Reading the interface of a minibinder against a DUF4102 domain-containing protein

The target, a DUF4102 domain-containing protein from Enterobacteriaceae: MALTDLAIRHARLLGKAYRLSDCHGLYIQVNPSGSKLWYLKFRFGNKKNRMALGPYPLISLVLAREKQADRRRLILEGINPAEKRREEKRGGEPLYTLSPWRANGSPAT

The starting 69-residue minibinder: GEEEDEDDEDWENNPDIVEIPFDTDDREEWRRAFRRLAERAGSPEAAEAAEDMLEFFLAELEARERARQ

Modelled complex:
């Protein structure tokens, strides 16, 4: 059975975070704070990765699944979805100033 | 000293975070997942909430199966 919008709406807030898994590595994490955040698990370069897709309900189940499908397409094309998102967030700035850490001015760690 | 999780490789197998497997119809896996959630809840109120969720989701699953018949 796939995850449903009804299930997400009836997810209770608990003292610990927990996850409701959908298909293809998509899941929603229900935090004790009340936030519900979408994540996508994927493999790239023989390494397991996770990326955040945004909060529910702003990001609906349908939209989360669309984002998941788009990321799976990128992976099949050999493109790291997390790296591509970082490039897009910087307004398409070329890689000449890109570092392997966050590009928000923080020192390298 | 370098156990900082920049890769986040342990996120999939974090024992403190229970995952409810809606990607399967295996009710026994659901019951096990919610039992673990209730055991880790840390309070009787949270454990009761976890059990209430299980009953709600199982009833919803059964209702959908009936509607398909």
């Amino acid at each position: 059975m796939a995850l449903t919008d009804l299930a997400i709406r009836h997810a209770r807030l608990l003292g610990k975070a927990y996850r409701l898994s959908d298909c293809h590595g998509l899941y929603i994490q229900v935090n004790p704070s009340g936030s519900k955040l979408w994540y996508l698990k994927f493999r790239f370069g023989n390494k397991k990765n996770r990326m955040a897709l945004g909060p529910y309900p702003l990001i609906s189940l349908v939209l989360a699944r669309e984002k998941q499908a788009d990321r799976r397409r990128l992976i099949l094309e050999g493109i790291n979805p997390a790296e591509k998102r970082r490039e897009e967030k910087r307004g398409g700035e070329p890689l000449y100033t890109l570092s392997p850490w966050r590009a928000n001015g923080s020192p390298a760690t | 000293g370098e156990e900082e999780d920049e890769d986040d490789e342990d996120w999939e197998n974090n024992p403190d975070i229970v995952e409810i497997p809606f990607d399967t119809d295996d009710r026994e896996e659901w019951r096990r997942a919610f039992r673990r959630l209730a055991e880790r809840a840390g309070s009787p109120e949270a454990a009761e909430a976890a059990e209430d969720m299980l009953e709600f989701f199982l009833a919803e699953l059964e209702a959908r199966e009936r509607a398909r018949q």

Every structure and outcome here was predicted by computer, and none was measured in an assay.

The site combined a strand edge with a neighbouring helix. The binder loop from I17 to D23 ran along the target strand, making backbone hydrogen bonds with R19 and S21. Binder L37, M53, F56 and F57 covered a surface that included target L6, A7, A11, L14 and Y18, while binder W11, E12 and E19 met a basic patch around target K41 and K48. Each mutant was compared with the template, the best design so far, and its edits were kept only if it improved on that design.

The first mutant, E2->D + D10->L + D23->E, was predicted to be neutral. Binder positions 2 and 10 had no lasting hold on the target. The longer E23 stayed against target C23 and hydrogen-bonded to S21, but binder E19 lost its bond to that serine and W11 lost some contacts, so gains and losses may have cancelled.

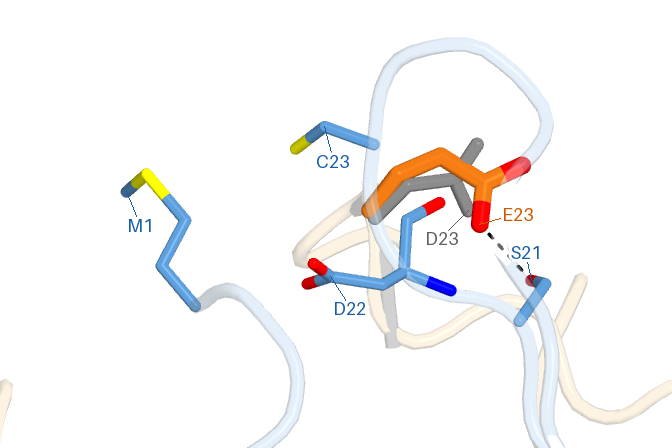
Binder D23->E near target M1, S21, D22 and C23, with the old side chain gray, the new one orange and target residues blue. These views use one predicted model apiece and draw its polar contacts as dashes; the description keeps to bonds found in a majority of the models.

E12->Q + E19->D + A41->Q also had a neutral predicted effect. Uncharged Q12 gave up the salt bridge to target K48, and the shorter D19 no longer reached target K41 or S21. In possible compensation, binder Q41 lay against target L14 and hydrogen-bonded to the backbone of G15 and K16, where alanine had only grazed G15.

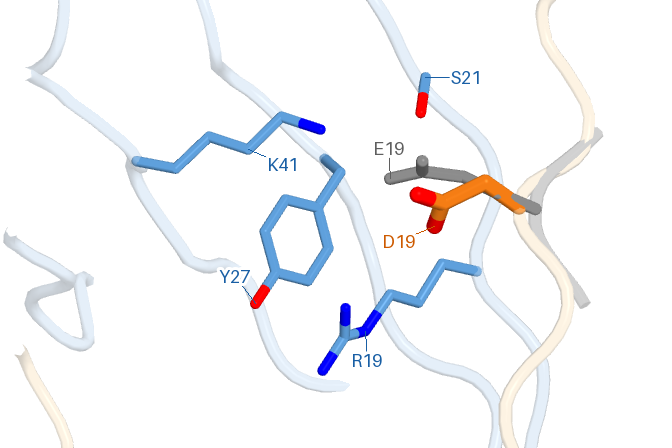
Binder E19->D with target R19, S21, Y27 and K41.

F22->M + M53->R + R64->L was predicted to be strongly deleterious. Binder F22 had sat among target L3, A7 and L20, M53 against A11, R12, L14 and Y18, and R64 against M1 and T4. The mutant could not be placed reliably, leaving no new contacts to read. An arginine beside target R12 might have been repelled, but no single edit could be blamed.

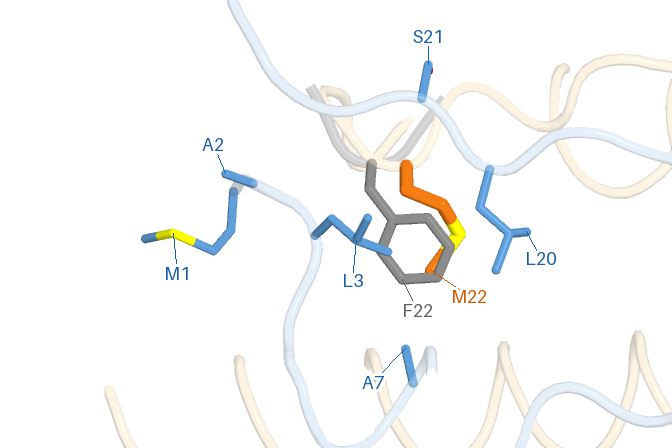
Binder F22->M among target L3, A7, L20 and S21.

For E12->V + F22->W + R40->Y, the prediction was deleterious. Binder V12 touched target K41 and K48 but could not form a salt bridge, and Y40 leaned on target K16. The bulkier W22 added target M1 to its neighbours, yet its backbone no longer paired with that of S21. Extra contact apparently did not repay the lost polar interactions.

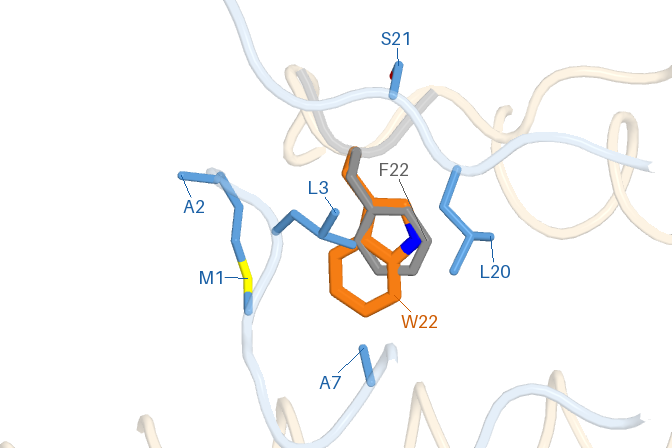
Binder F22->W among target M1, L3, A7, L20 and S21.

E9->W + R64->H was predicted to be neutral. Binder W9 only brushed target K48 and N49, probably burying little of its ring. H64 kept target M1 and released T4, at no evident net cost.

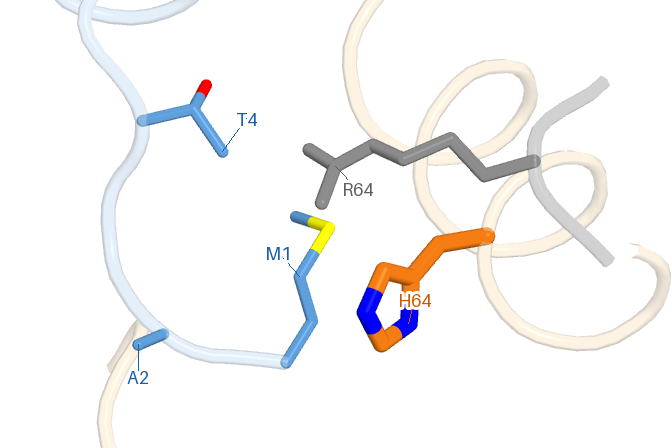
Binder R64->H beside target M1, A2 and T4.

Neutral was again the prediction for D16->S + D23->H + R64->K. Binder position 16 lost only a faint contact, and K64 still met target M1. Like glutamate earlier, H23 hydrogen-bonded to target S21 while binder E19 ceased to, which suggested an exchange of partners.

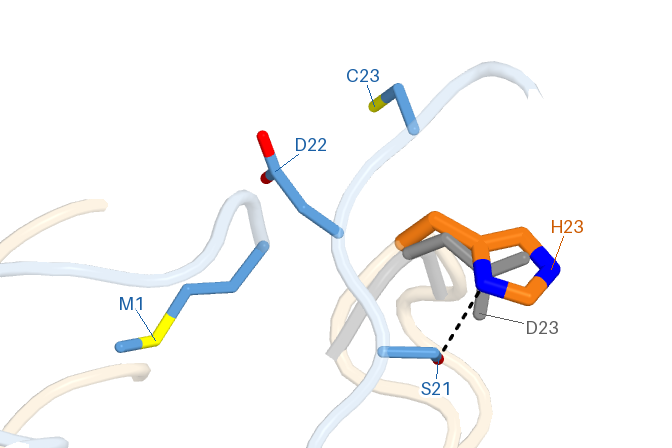
Binder D23->H beside target S21, D22 and C23.

E2->D + F22->M was predicted to be beneficial and became the template. Binder position 2 still made no stable contact. M22 kept target L3 and L20 but lost A7 and the backbone pairing with S21. Meanwhile binder I20 gained a hydrogen bond to target S21, D23 reached target D22, and D5 formed a salt bridge with target R86. Flexible methionine may have let the loop settle better than either aromatic ring. Its presence here also shifted suspicion in the third mutant toward the other two edits.

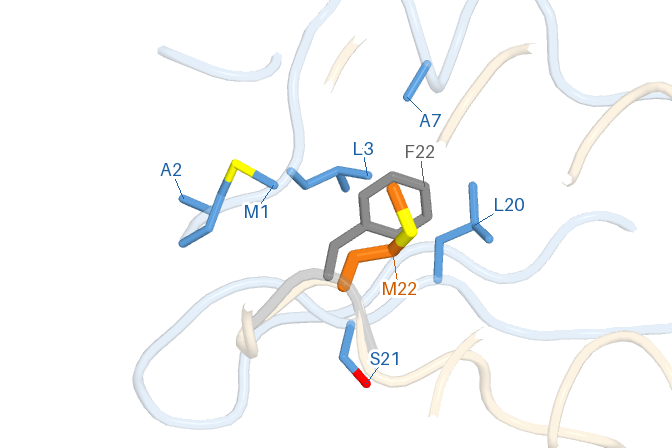
Binder F22->M with target L3, A7, L20 and S21.

E4->K + M53->Q was predicted to be deleterious. Binder Q53 hydrogen-bonded to target Y18 and the R12 backbone, but an amide is costlier to strip of water than methionine. K4 made no lasting contact, although its charge could have contributed to the loss of the bridge between binder D5 and target R86.

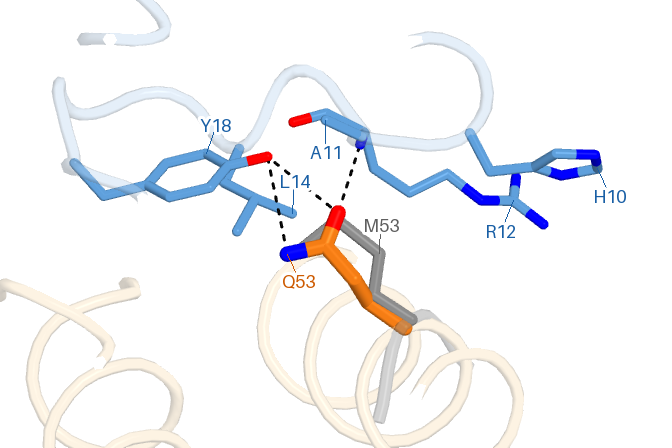
Binder M53->Q among target A11, R12, L14 and Y18.

The prediction for E12->I + I17->H was likewise deleterious. Binder I12 lost the salt bridge to target K48. Where I17 had spanned target A17, Y18 and R19, histidine held only R19, albeit with a hydrogen bond. The binder shifted on the target, perhaps because it had lost nonpolar support along the strand.

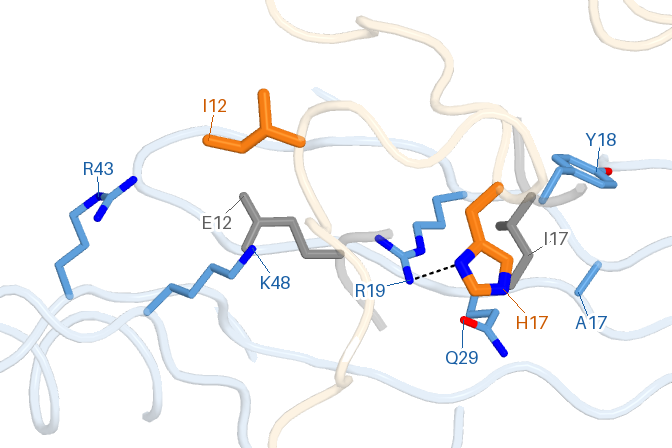
Binder I17->H and E12->I with target A17, Y18, R19 and K48.

D10->L + D23->E, predicted to be beneficial, joined the template. Binder L10 had no steady target partner, though leucine generally suits a helix better than aspartate. E23 hydrogen-bonded to target S21 and stayed against D22 and C23. This design differed from the neutral first mutant only by M22, which supported a role for that methionine and suggested that the same edits could count differently in a new background.

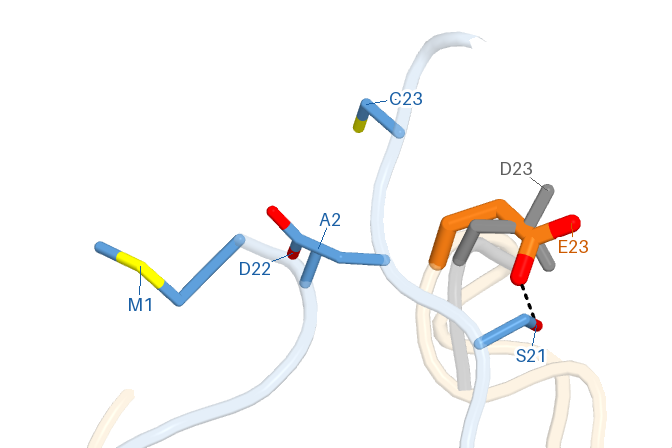
Binder D23->E with target S21, D22 and C23.

A strongly deleterious effect was predicted for I20->Y + D25->V, and no trustworthy arrangement of the complex emerged. Binder I20 had paired its backbone with target R19 and S21 and rested its side chain on L20, whereas D25 had only skimmed target M1 and A2. Crowding of the paired strands by tyrosine was the likelier cause, though it was not tested alone.

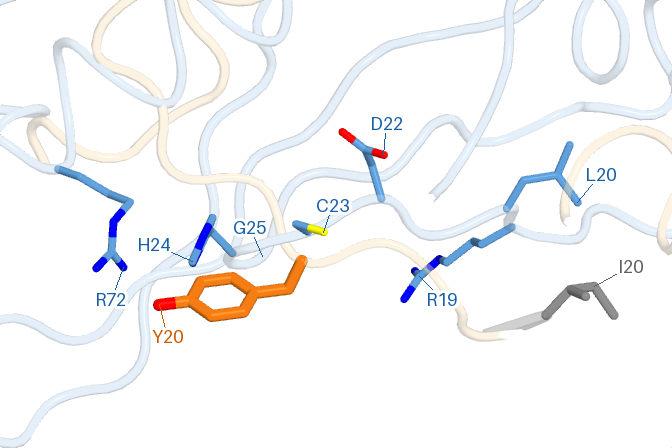
Binder I20->Y, laid onto the template's pose, near target R19, L20, D22 and C23.

D5->E + E60->L came out neutral in the prediction. Binder position 5 exchanged a salt bridge, by then with target R85, for a glancing touch on R86. L60 lost glutamate's hydrogen bond to target T4 but lay against L6 and A7, plausibly a fair trade.

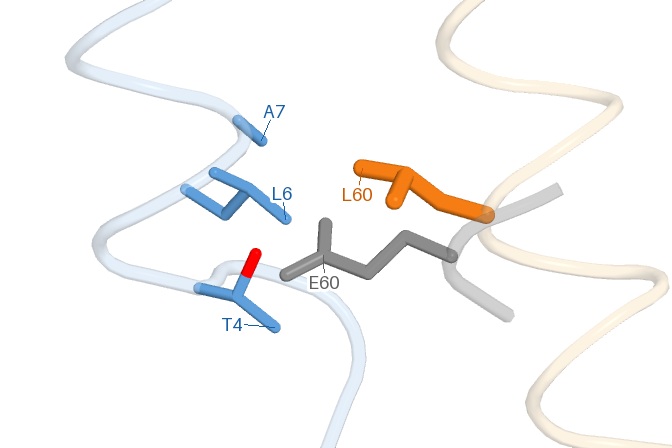
Binder E60->L beside target T4, L6 and A7.

E4->Q + E12->N + A41->Q was predicted to be beneficial, and all three edits were carried forward. Binder position 4 remained peripheral. N12 traded the salt bridge with target K48 for a hydrogen bond to R19, and Q41 again met target L14 and bonded to the backbone of G15 and K16. An amide is well suited to exposed loop backbone. Q41 had made the same contacts in the neutral second mutant, where lost salt bridges may have masked their value.

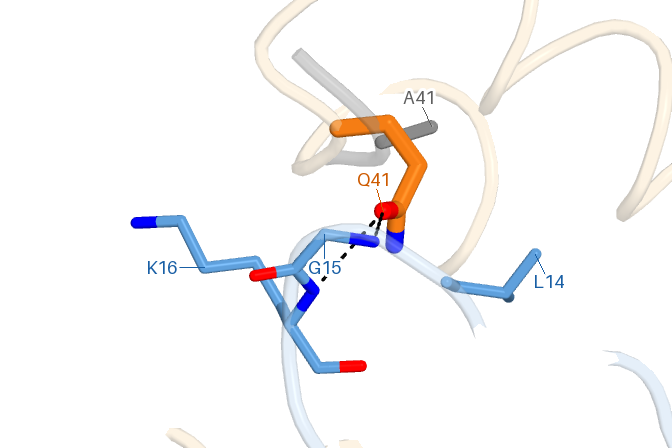
Binder A41->Q beside target L14, G15 and K16.

M53->L + L61->V was predicted to be strongly deleterious. Binder L53 kept target A11 and Y18 but lost R12, while position 61 had no stable contact before or after. Branched leucine may have lacked methionine's reach, and valine may have weakened the helix, but the contacts alone did not explain so large a drop.

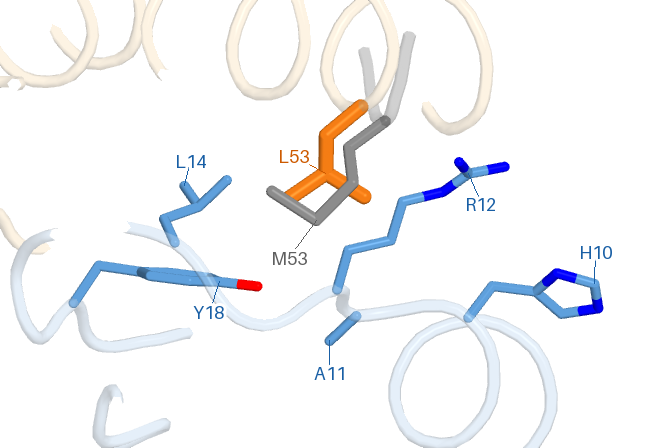
Binder M53->L among target A11, R12, L14 and Y18.

For D7->Q + Q41->R + R64->K, the predicted effect was also strongly deleterious. Binder Q7 gained target R50, and K64 loosened its hold on target M1. R41 lost the hydrogen bond to target G15 and placed a positive charge against K16. Since K64 had been tolerated earlier, R41 was a reasonable suspect, although binder W11 and I17 lost contacts too.

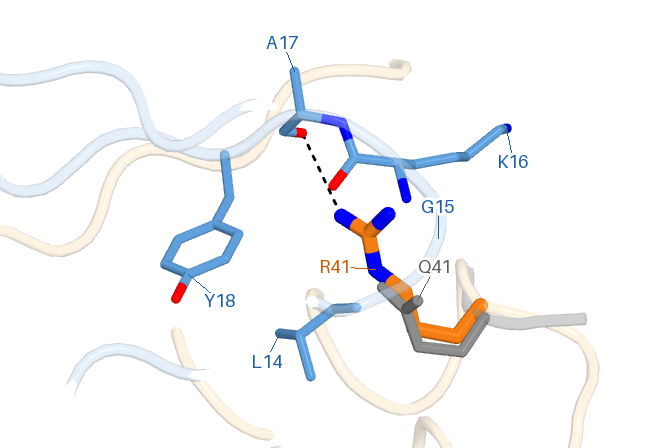
Binder Q41->R with target L14, G15, K16 and Y18.

D5->E + W30->L was predicted to be deleterious. Neither position held the target steadily in the template or the mutant, yet binder E23 slipped from target D22 and C23, and F57 from target L20. The effect seemed indirect, perhaps because tryptophan had supported the binder's own fold.

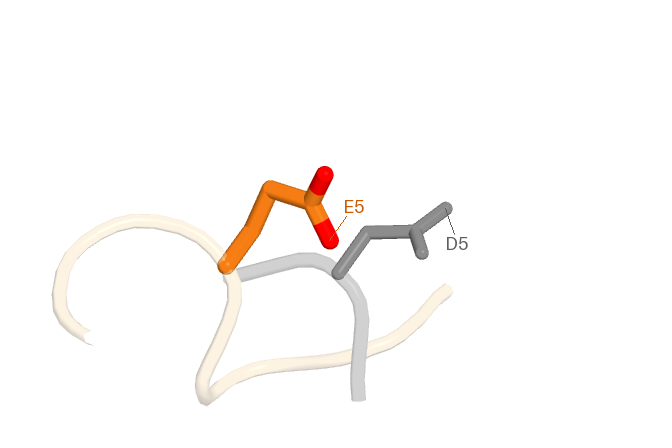
Binder D5->E, with no target residue close enough to be drawn.

The best design carried E2->D + E4->Q + D10->L + E12->N + F22->M + D23->E + A41->Q. It was predicted to be far better than the start, with a confidently modelled interface.

Its sequence: GDEQDEDDELWNNNPDIVEIPMETDDREEWRRAFRRLAERQGSPEAAEAAEDMLEFFLAELEARERARQ

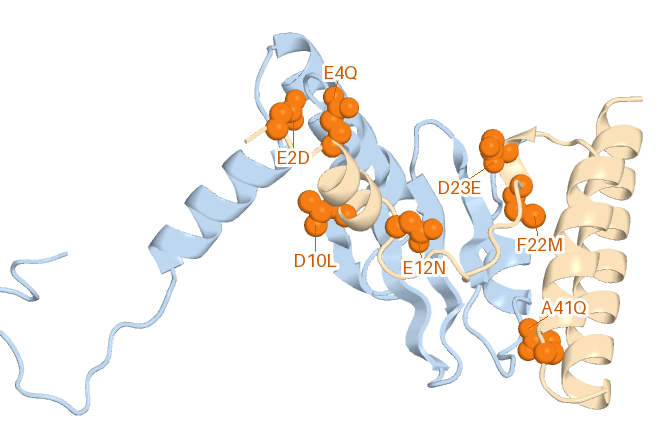
The whole final complex, with the target pale blue, the binder pale orange and side chains that differ from the start as orange spheres.

The predictions favored a binder that paired the backbone of V18 and I20 with target R19 and S21, flanked by a nonpolar I17 and a flexible M22. They favored methionine at binder position 53, against target A11, R12 and Y18. Binder W11, L37, F56 and F57 supplied further nonpolar contact, though none was varied. Around this centre, the favored combination used polar side chains with enough reach: binder N12 to target R19, E19 to K41, E23 to S21, and Q41 to the backbone of G15 and K16.

The changes to avoid, inferred from mutants that all carried several edits, were bulky rings at binder positions 20 and 22, histidine at 17, nonpolar residues at 12, replacement of M53 or W30, and arginine facing target R12 or K16.